# An antibody Fv against an NfeD-like domain, edit by edit

The surface this binder covered was a patch of strands and loops, with valines, a leucine and a tryptophan flanked by charged side chains. It belonged to our target, an NfeD-like C-terminal domain-containing protein from Actinomycetes.

Target sequence: MVGRVGELIHPTRGQDGPGEVRVKVRGGTEIFLAWSEQPLRPGTSVLIVGSRGARAVDVVPWSDLPDPR

Starting Fv: VH: EVQLLESGGGLVQPGGSLRLSCAASGFTSGVPGSSWVRQAPGKGLEWVSSILEDADDIYYADSVKGRFTISRDNSKNTLYLQMNSLRAEDTAVYYCARPDDEDDDYLLGLVVWGQGTTVTVSS VL: QAVLTQPASLSASPGASASLTCTLRSGISVGRSLIYWYQQKPGSPPQYLLRYYTDSSKQQGSGVPSRFSGSKDASANAGILLISGLQSEDEADYYCMILHNKSAVFGGGTKLTVL

Every structure here was modelled, and every effect on binding was estimated from those models without experimental testing. Numbering ran sequentially along each chain, with binder residues marked VH or VL and target residues left unprefixed. Each variant was built on the baseline, the best design up to that point.

## 1. VH V31D

We began in CDR-H1, where VH V31D put a charge on a position with no lasting target contact. With this edit in place, the binder was predicted to underperform the baseline. The model could no longer place it reliably, for reasons the contacts did not reveal.

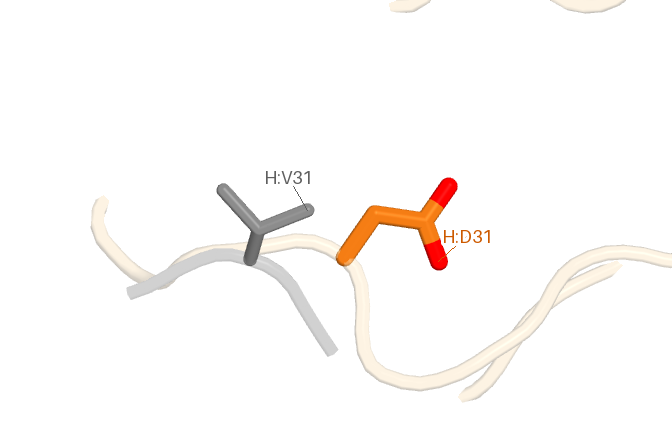
VH V31D, with the old side chain gray and the new one orange; target residues, blue in other close-ups, were too distant to draw. Dashes in these pictures mark polar contacts in a single prediction; some don't hold up in repeat predictions, and the text doesn't count them.

## 2. VL L34I, H100V and K102F

In CDR-L1, VL L34 rested against the target's V2. In CDR-L3, VL K102 lay on W62, while VL H100 had no regular partner. According to the prediction, the variant carrying VL L34I, H100V and K102F bound far worse than the baseline. No dependable complex emerged. Disturbed packing at V2 or W62 was plausible, but no single edit could be blamed.

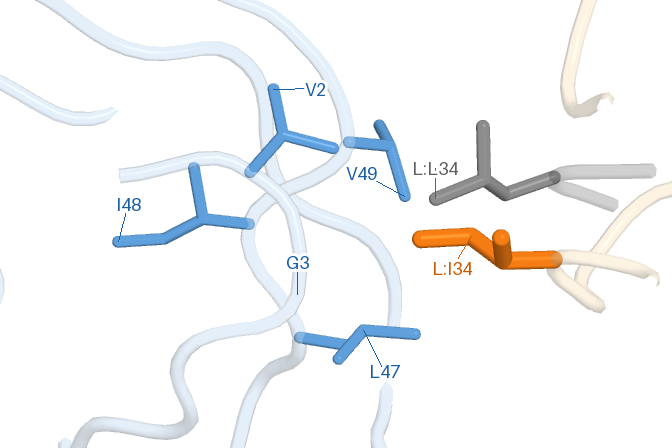
VL L34I beside target V2, G3, L47, I48 and V49.

## 3. VL S103G

VL S103G removed a CDR-L3 side chain that only grazed W62. Where this edit was made, predicted affinity was preserved. Glycine grazed W62 too, and VH L107 picked up packing on V5. The serine's hydroxyl seemed dispensable, and the baseline stayed unchanged.

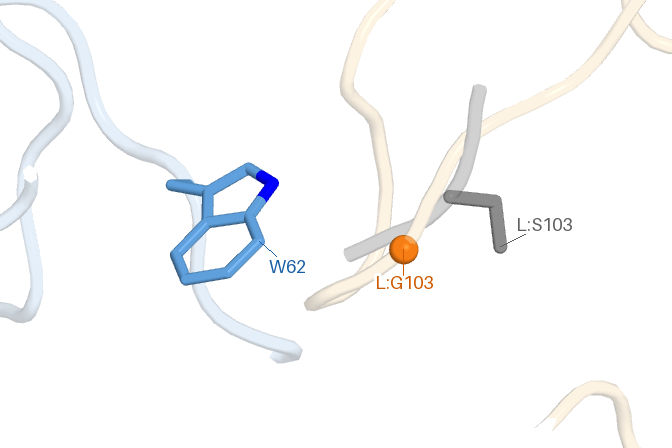
VL S103G near target W62.

## 4. VH D54E, VH Y59F and VL Y53V

In CDR-H2, VH D54E lengthened an acid salt-bridged to K24, and VH Y59F took the hydroxyl from a ring brushing W62. In CDR-L2, VL Y53V shrank a residue packed against V49. With these edits in place, the modelled binder fell far short of the baseline. Its position became uncertain, perhaps because the salt bridge was displaced or valine lacked the tyrosine's reach.

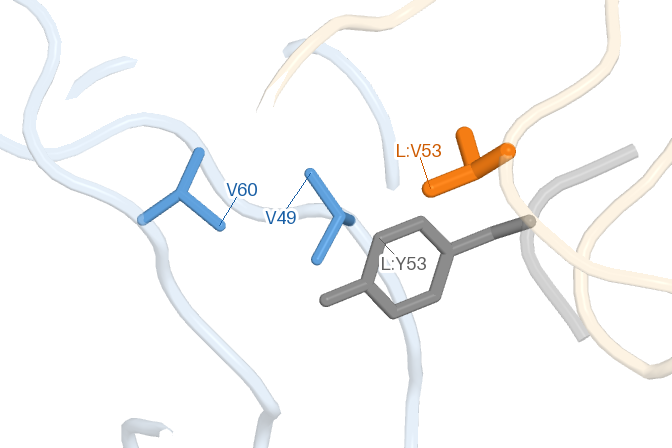
VL Y53V with target V49 and V60.

## 5. VL S29L

VL S29L added hydrophobic bulk at a CDR-L1 position that stood clear of the target. By the prediction, this variant bound about as well as the baseline, and it was not kept. Leucine found nothing to pack against, which probably explained the lack of benefit. VL R32 also lost its contact with V60.

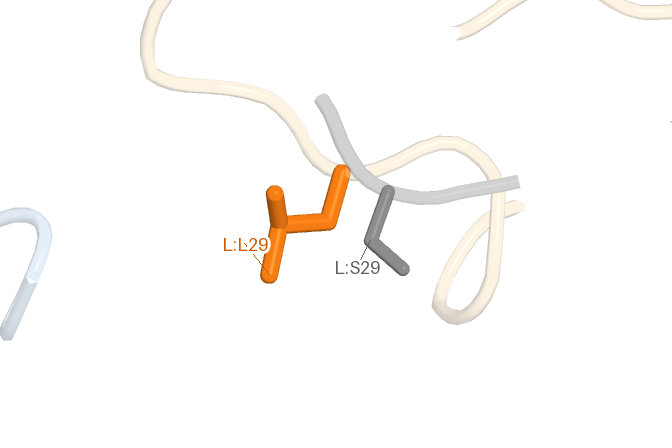
VL S29L, with no target residue near enough to draw.

## 6. VL S57W

VL S57, in CDR-L2, hydrogen-bonded to the backbone of V49. Where VL S57W was made, predicted affinity dropped sharply. The model found no convincing way to seat the binder. Tryptophan removed the hydroxyl and was probably too large for so close an approach to the target's strand.

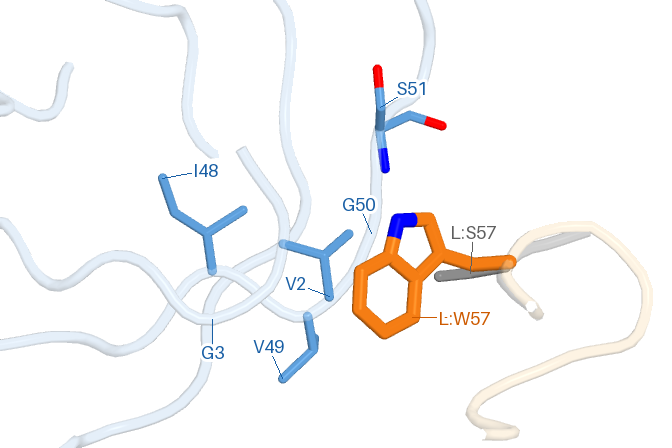
VL S57W laid onto the earlier design's pose, near target V2, I48, V49 and G50.

## 7. VH V31D, VL G31R and VL L99P

VH V31D returned alongside VL G31R in CDR-L1, both at positions without a steady partner. VL L99P replaced a CDR-L3 leucine lying against L47 and W62. With all three in place, the binder was predicted to outperform the baseline, and it became the new one.

VL R31 formed a salt bridge with E37, and VL P99 kept the L47 contact, while VH D31 stayed off the target. Elsewhere, VL L34 reached L47 and VH D56 bridged to K24, though VH D54 stopped packing there. The new charge pairs offered a likely explanation, and proline may have stiffened its loop. VH V31D had hurt on its own, but the two VL edits were never separated.

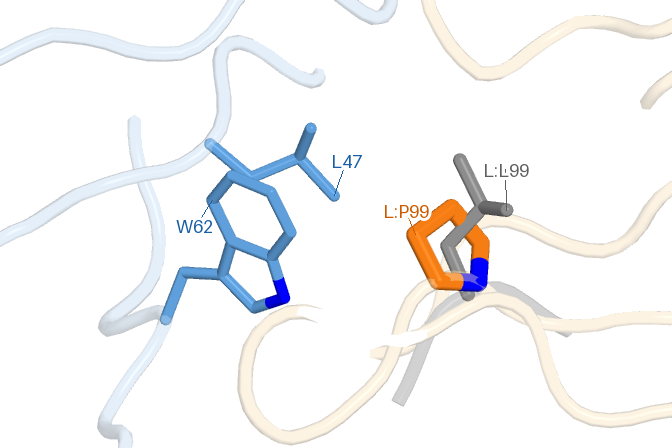
VL L99P beside target L47 and W62.

## 8. VH D56E, VL L34D and VL H100F

VH D56E lengthened the CDR-H2 acid newly paired with K24. VL L34D replaced the leucine on V2 and L47, and VL H100F changed a ring that skimmed W62. According to the prediction, this variant bound worse than the baseline.

VH E56 lost the salt bridge, VL D34 touched V49 in place of its former partners, and VL F100 still only skimmed W62. VL R31 and VL R32 gained packing on E37. A charge on a hydrophobic patch was a likely cost, though the broken bridge could also have mattered.

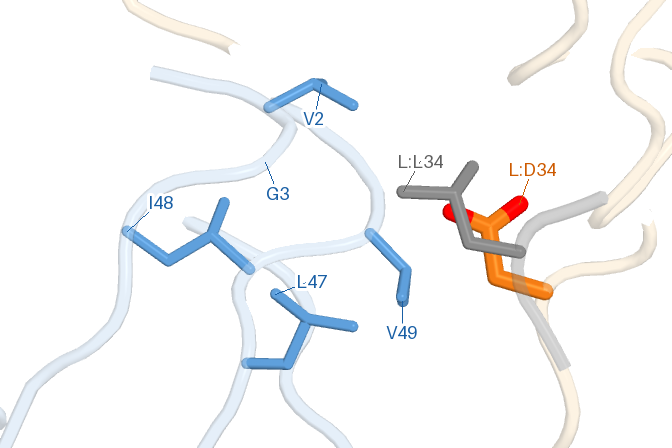
VL L34D among target V2, G3, L47, I48 and V49.

## 9. VH E53Y

VH E53Y exchanged a CDR-H2 glutamate, salt-bridged to R4, for a neutral ring. Where this edit was made, computed affinity held about level, so the baseline stood. Tyrosine only brushed V25, and both the R4 bridge and the one from VH D56 to K24 disappeared. Those pairs apparently contributed little, as is common where water competes for charges.

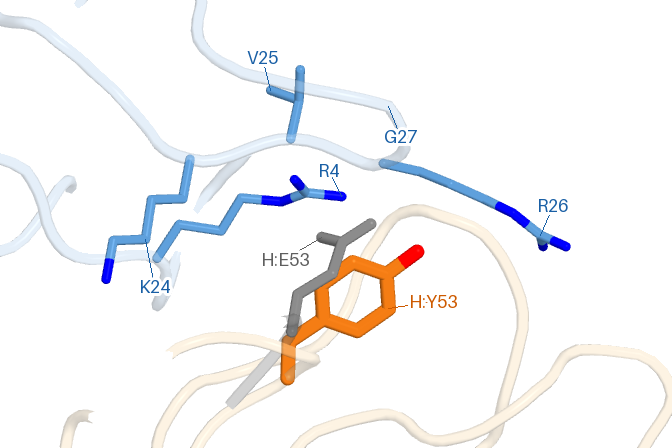
VH E53Y with target R4, K24, V25, R26 and G27.

## 10. VH E53D, VH D105E and VL S103M

VH E53D shortened that same partner of R4. VH D105E lengthened a CDR-H3 acid lightly touching V2, and VL S103M enlarged the serine at the edge of W62. With these edits in place, the binder trailed the baseline in the prediction.

Yet VH E105 bridged to R4 and R26, and VH D53 took over K24 from VH D56. VL M103 had no lasting contact. These changes did not clearly explain the decline, but they showed that new salt bridges were no guarantee of improvement.

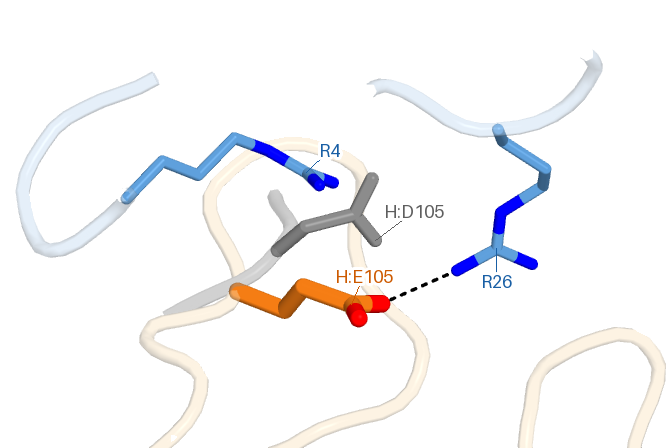
VH D105E with target R4 and R26.

## 11. VL Y53L

VL Y53L, made alone, replaced the tyrosine resting on V49. According to the prediction, this variant bound far worse than the baseline. As in the variant with valine here, no trustworthy arrangement emerged. Hydrophobicity alone seemed insufficient, and the site probably needed tyrosine's broad ring or its hydroxyl.

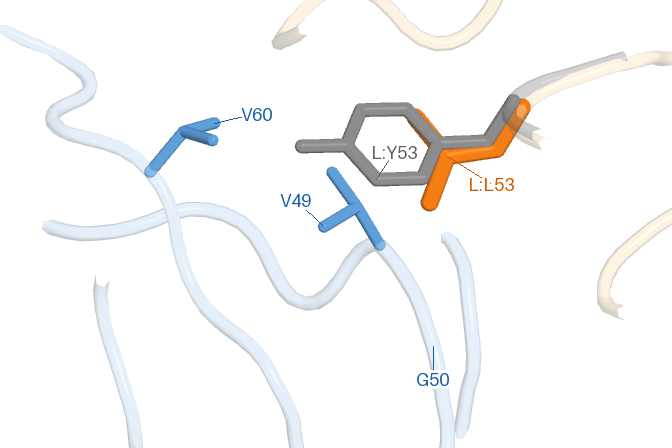
VL Y53L superimposed on the earlier design's pose, beside target V49, G50 and V60.

## 12. VH Y106D

VH Y106, in CDR-H3, by now lay against V2. Where VH Y106D was made, predicted affinity climbed, and the edit joined the baseline. Aspartate still touched V2, while VH D56 lost its bridge to K24, so the contacts offered no direct explanation. An extra negative charge may have suited the nearby basic residues R4 and R26.

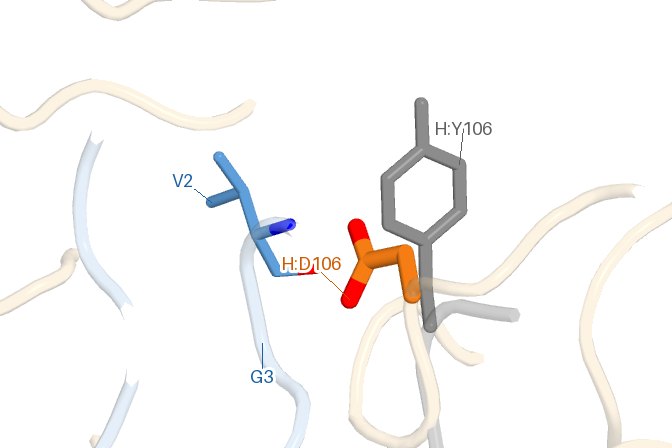
VH Y106D next to target V2 and G3.

## 13. VH D54Q, VL N101R and VL K102M

VH D54Q neutralized an acid paired with K24. VL N101R and VL K102M changed CDR-L3 residues whose backbones hydrogen-bonded to that of W62, with the lysine also packing against W62 and S63. With these edits in place, the binder was predicted to underperform the baseline badly. Its placement was unresolved. Losing the charge pair or reshaping the loop could have been responsible, since even backbone bonds depend on side chains that allow the conformation.

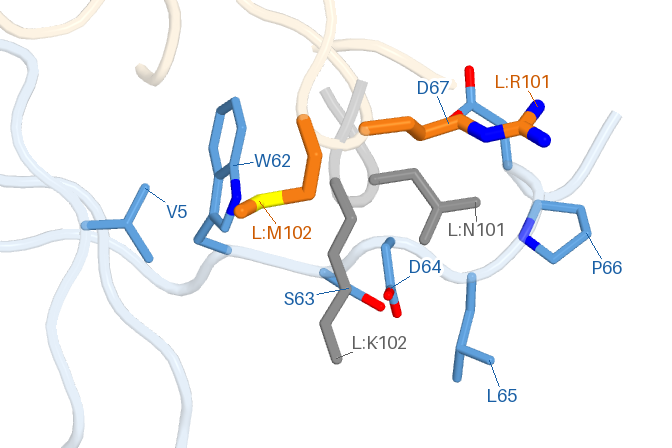
VL N101R and VL K102M near target V5 and the stretch from W62 to D67.

## 14. VL S29R

VL S29R revisited the CDR-L1 serine that still had no partner. In the prediction, this variant bound much like the baseline, and it was set aside. Arginine lay against R69 and hydrogen-bonded to its backbone, but brought like charges together. VL R32 traded V60 for the backbone of P68, and VL N101 traded its W62 bond for packing on D64. Gains and costs may have cancelled.

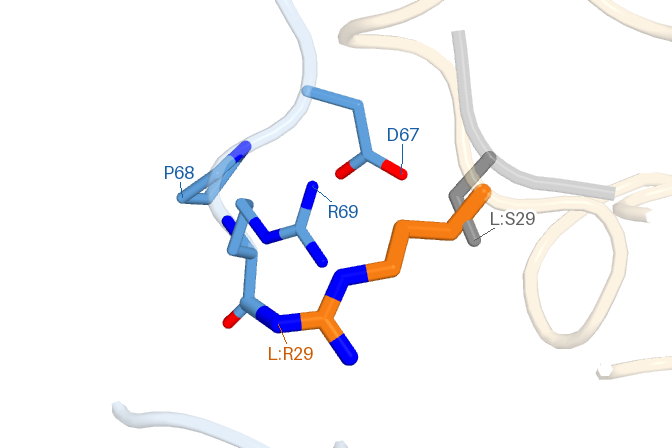
VL S29R beside target D67, P68 and R69.

## 15. VL S57F

VL S57F put a phenyl ring where serine bonded to the backbone of V49. With that edit made, expected affinity fell steeply. As with tryptophan, the binder could not be positioned with confidence. Both rings added bulk and removed the hydroxyl, so crowding and a lost hydrogen bond were each plausible.

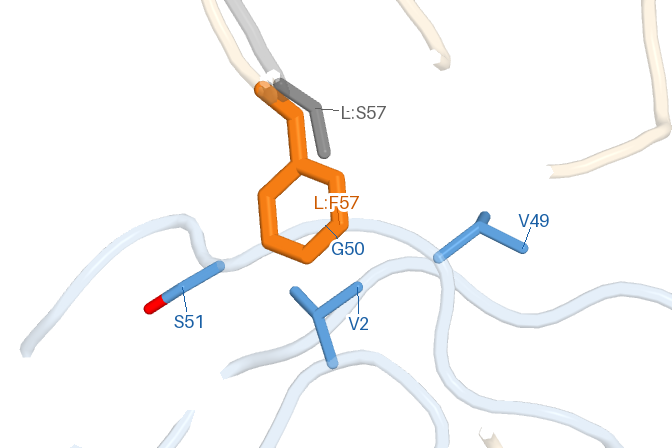
VL S57F overlaid on the earlier design's pose, near target V2, V49, G50 and S51.

## 16. VH L108F

VH L108, in CDR-H3, made only glancing contact with G3 and L47. With VH L108F in place, the modelled binder outperformed the baseline, and the edit was carried forward.

Phenylalanine settled against V5, L47 and W62, probably filling a hydrophobic space that leucine had left partly empty. Around it, VH L107 gained a backbone hydrogen bond with G3, VH D104 bridged to R26, and VH D57 met K24. VH D106 let go of V2, and VL N101 lost its bond to W62.

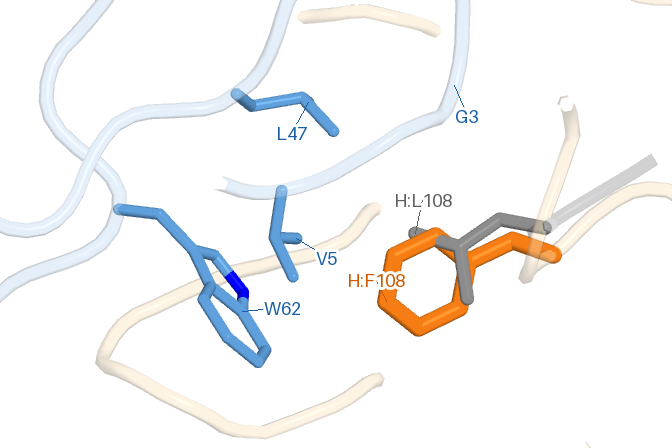
VH L108F among target G3, V5, L47 and W62.

## 17. VL S26E

VL S26E added an acid at a CDR-L1 position with no persistent contact. According to the prediction, this variant bound about the same as the baseline, and it was not adopted. Glutamate found no partner either, presumably remaining in solvent.

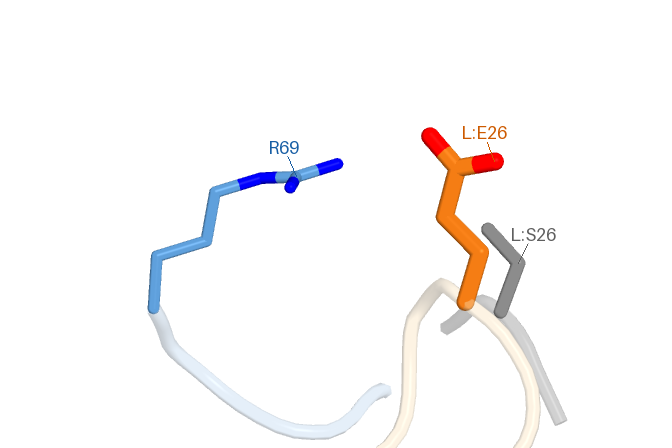
VL S26E with target R69.

## The resulting design

The best design was variant 16, predicted to bind far better than the start. It carried VH V31D, Y106D and L108F, together with VL G31R and L99P.

Final Fv: VH: EVQLLESGGGLVQPGGSLRLSCAASGFTSGDPGSSWVRQAPGKGLEWVSSILEDADDIYYADSVKGRFTISRDNSKNTLYLQMNSLRAEDTAVYYCARPDDEDDDDLFGLVVWGQGTTVTVSS VL: QAVLTQPASLSASPGASASLTCTLRSGISVRRSLIYWYQQKPGSPPQYLLRYYTDSSKQQGSGVPSRFSGSKDASANAGILLISGLQSEDEADYYCMIPHNKSAVFGGGTKLTVL

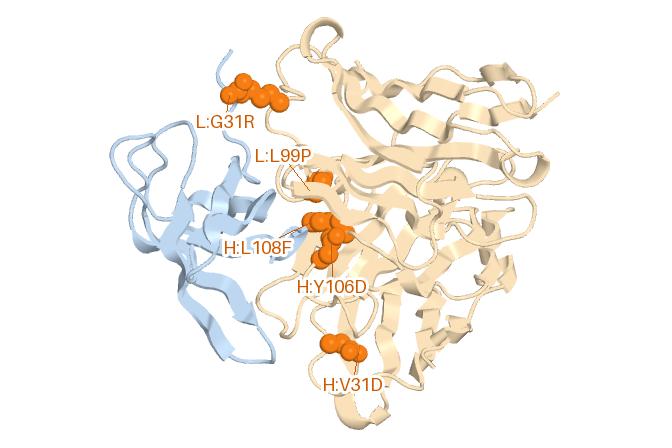
The whole final complex, with the target pale blue, the binder pale orange and side chains differing from the start as orange spheres.

## What this target wanted from a binder

The predictions favored close coverage of the hydrophobic patch: phenylalanine at VH 108 against V5, L47 and W62, and tyrosine at VL 53 against V49 and V60. Next to that tyrosine, they favored a small hydrogen-bonding serine at VL 57. VL L34 and VL P99 completed the packing, and VL K102 held the backbone of W62, although these positions were only edited in combinations.

Around the patch, the predictions favored complementary charge. Acids at VH 54, 57, 104 and 105 faced K24, R26 and R4, with aspartate preferred over tyrosine at VH 106. Arginines at VL 31 and 32 faced E37.

The clearest things to avoid were bulky rings at VL 57 and aliphatic replacements at VL 53. More tentatively, the models argued against disturbing VL L34, VL K102 or VH D54. Edits at VL 26 and 29, on the periphery, brought no predicted gain.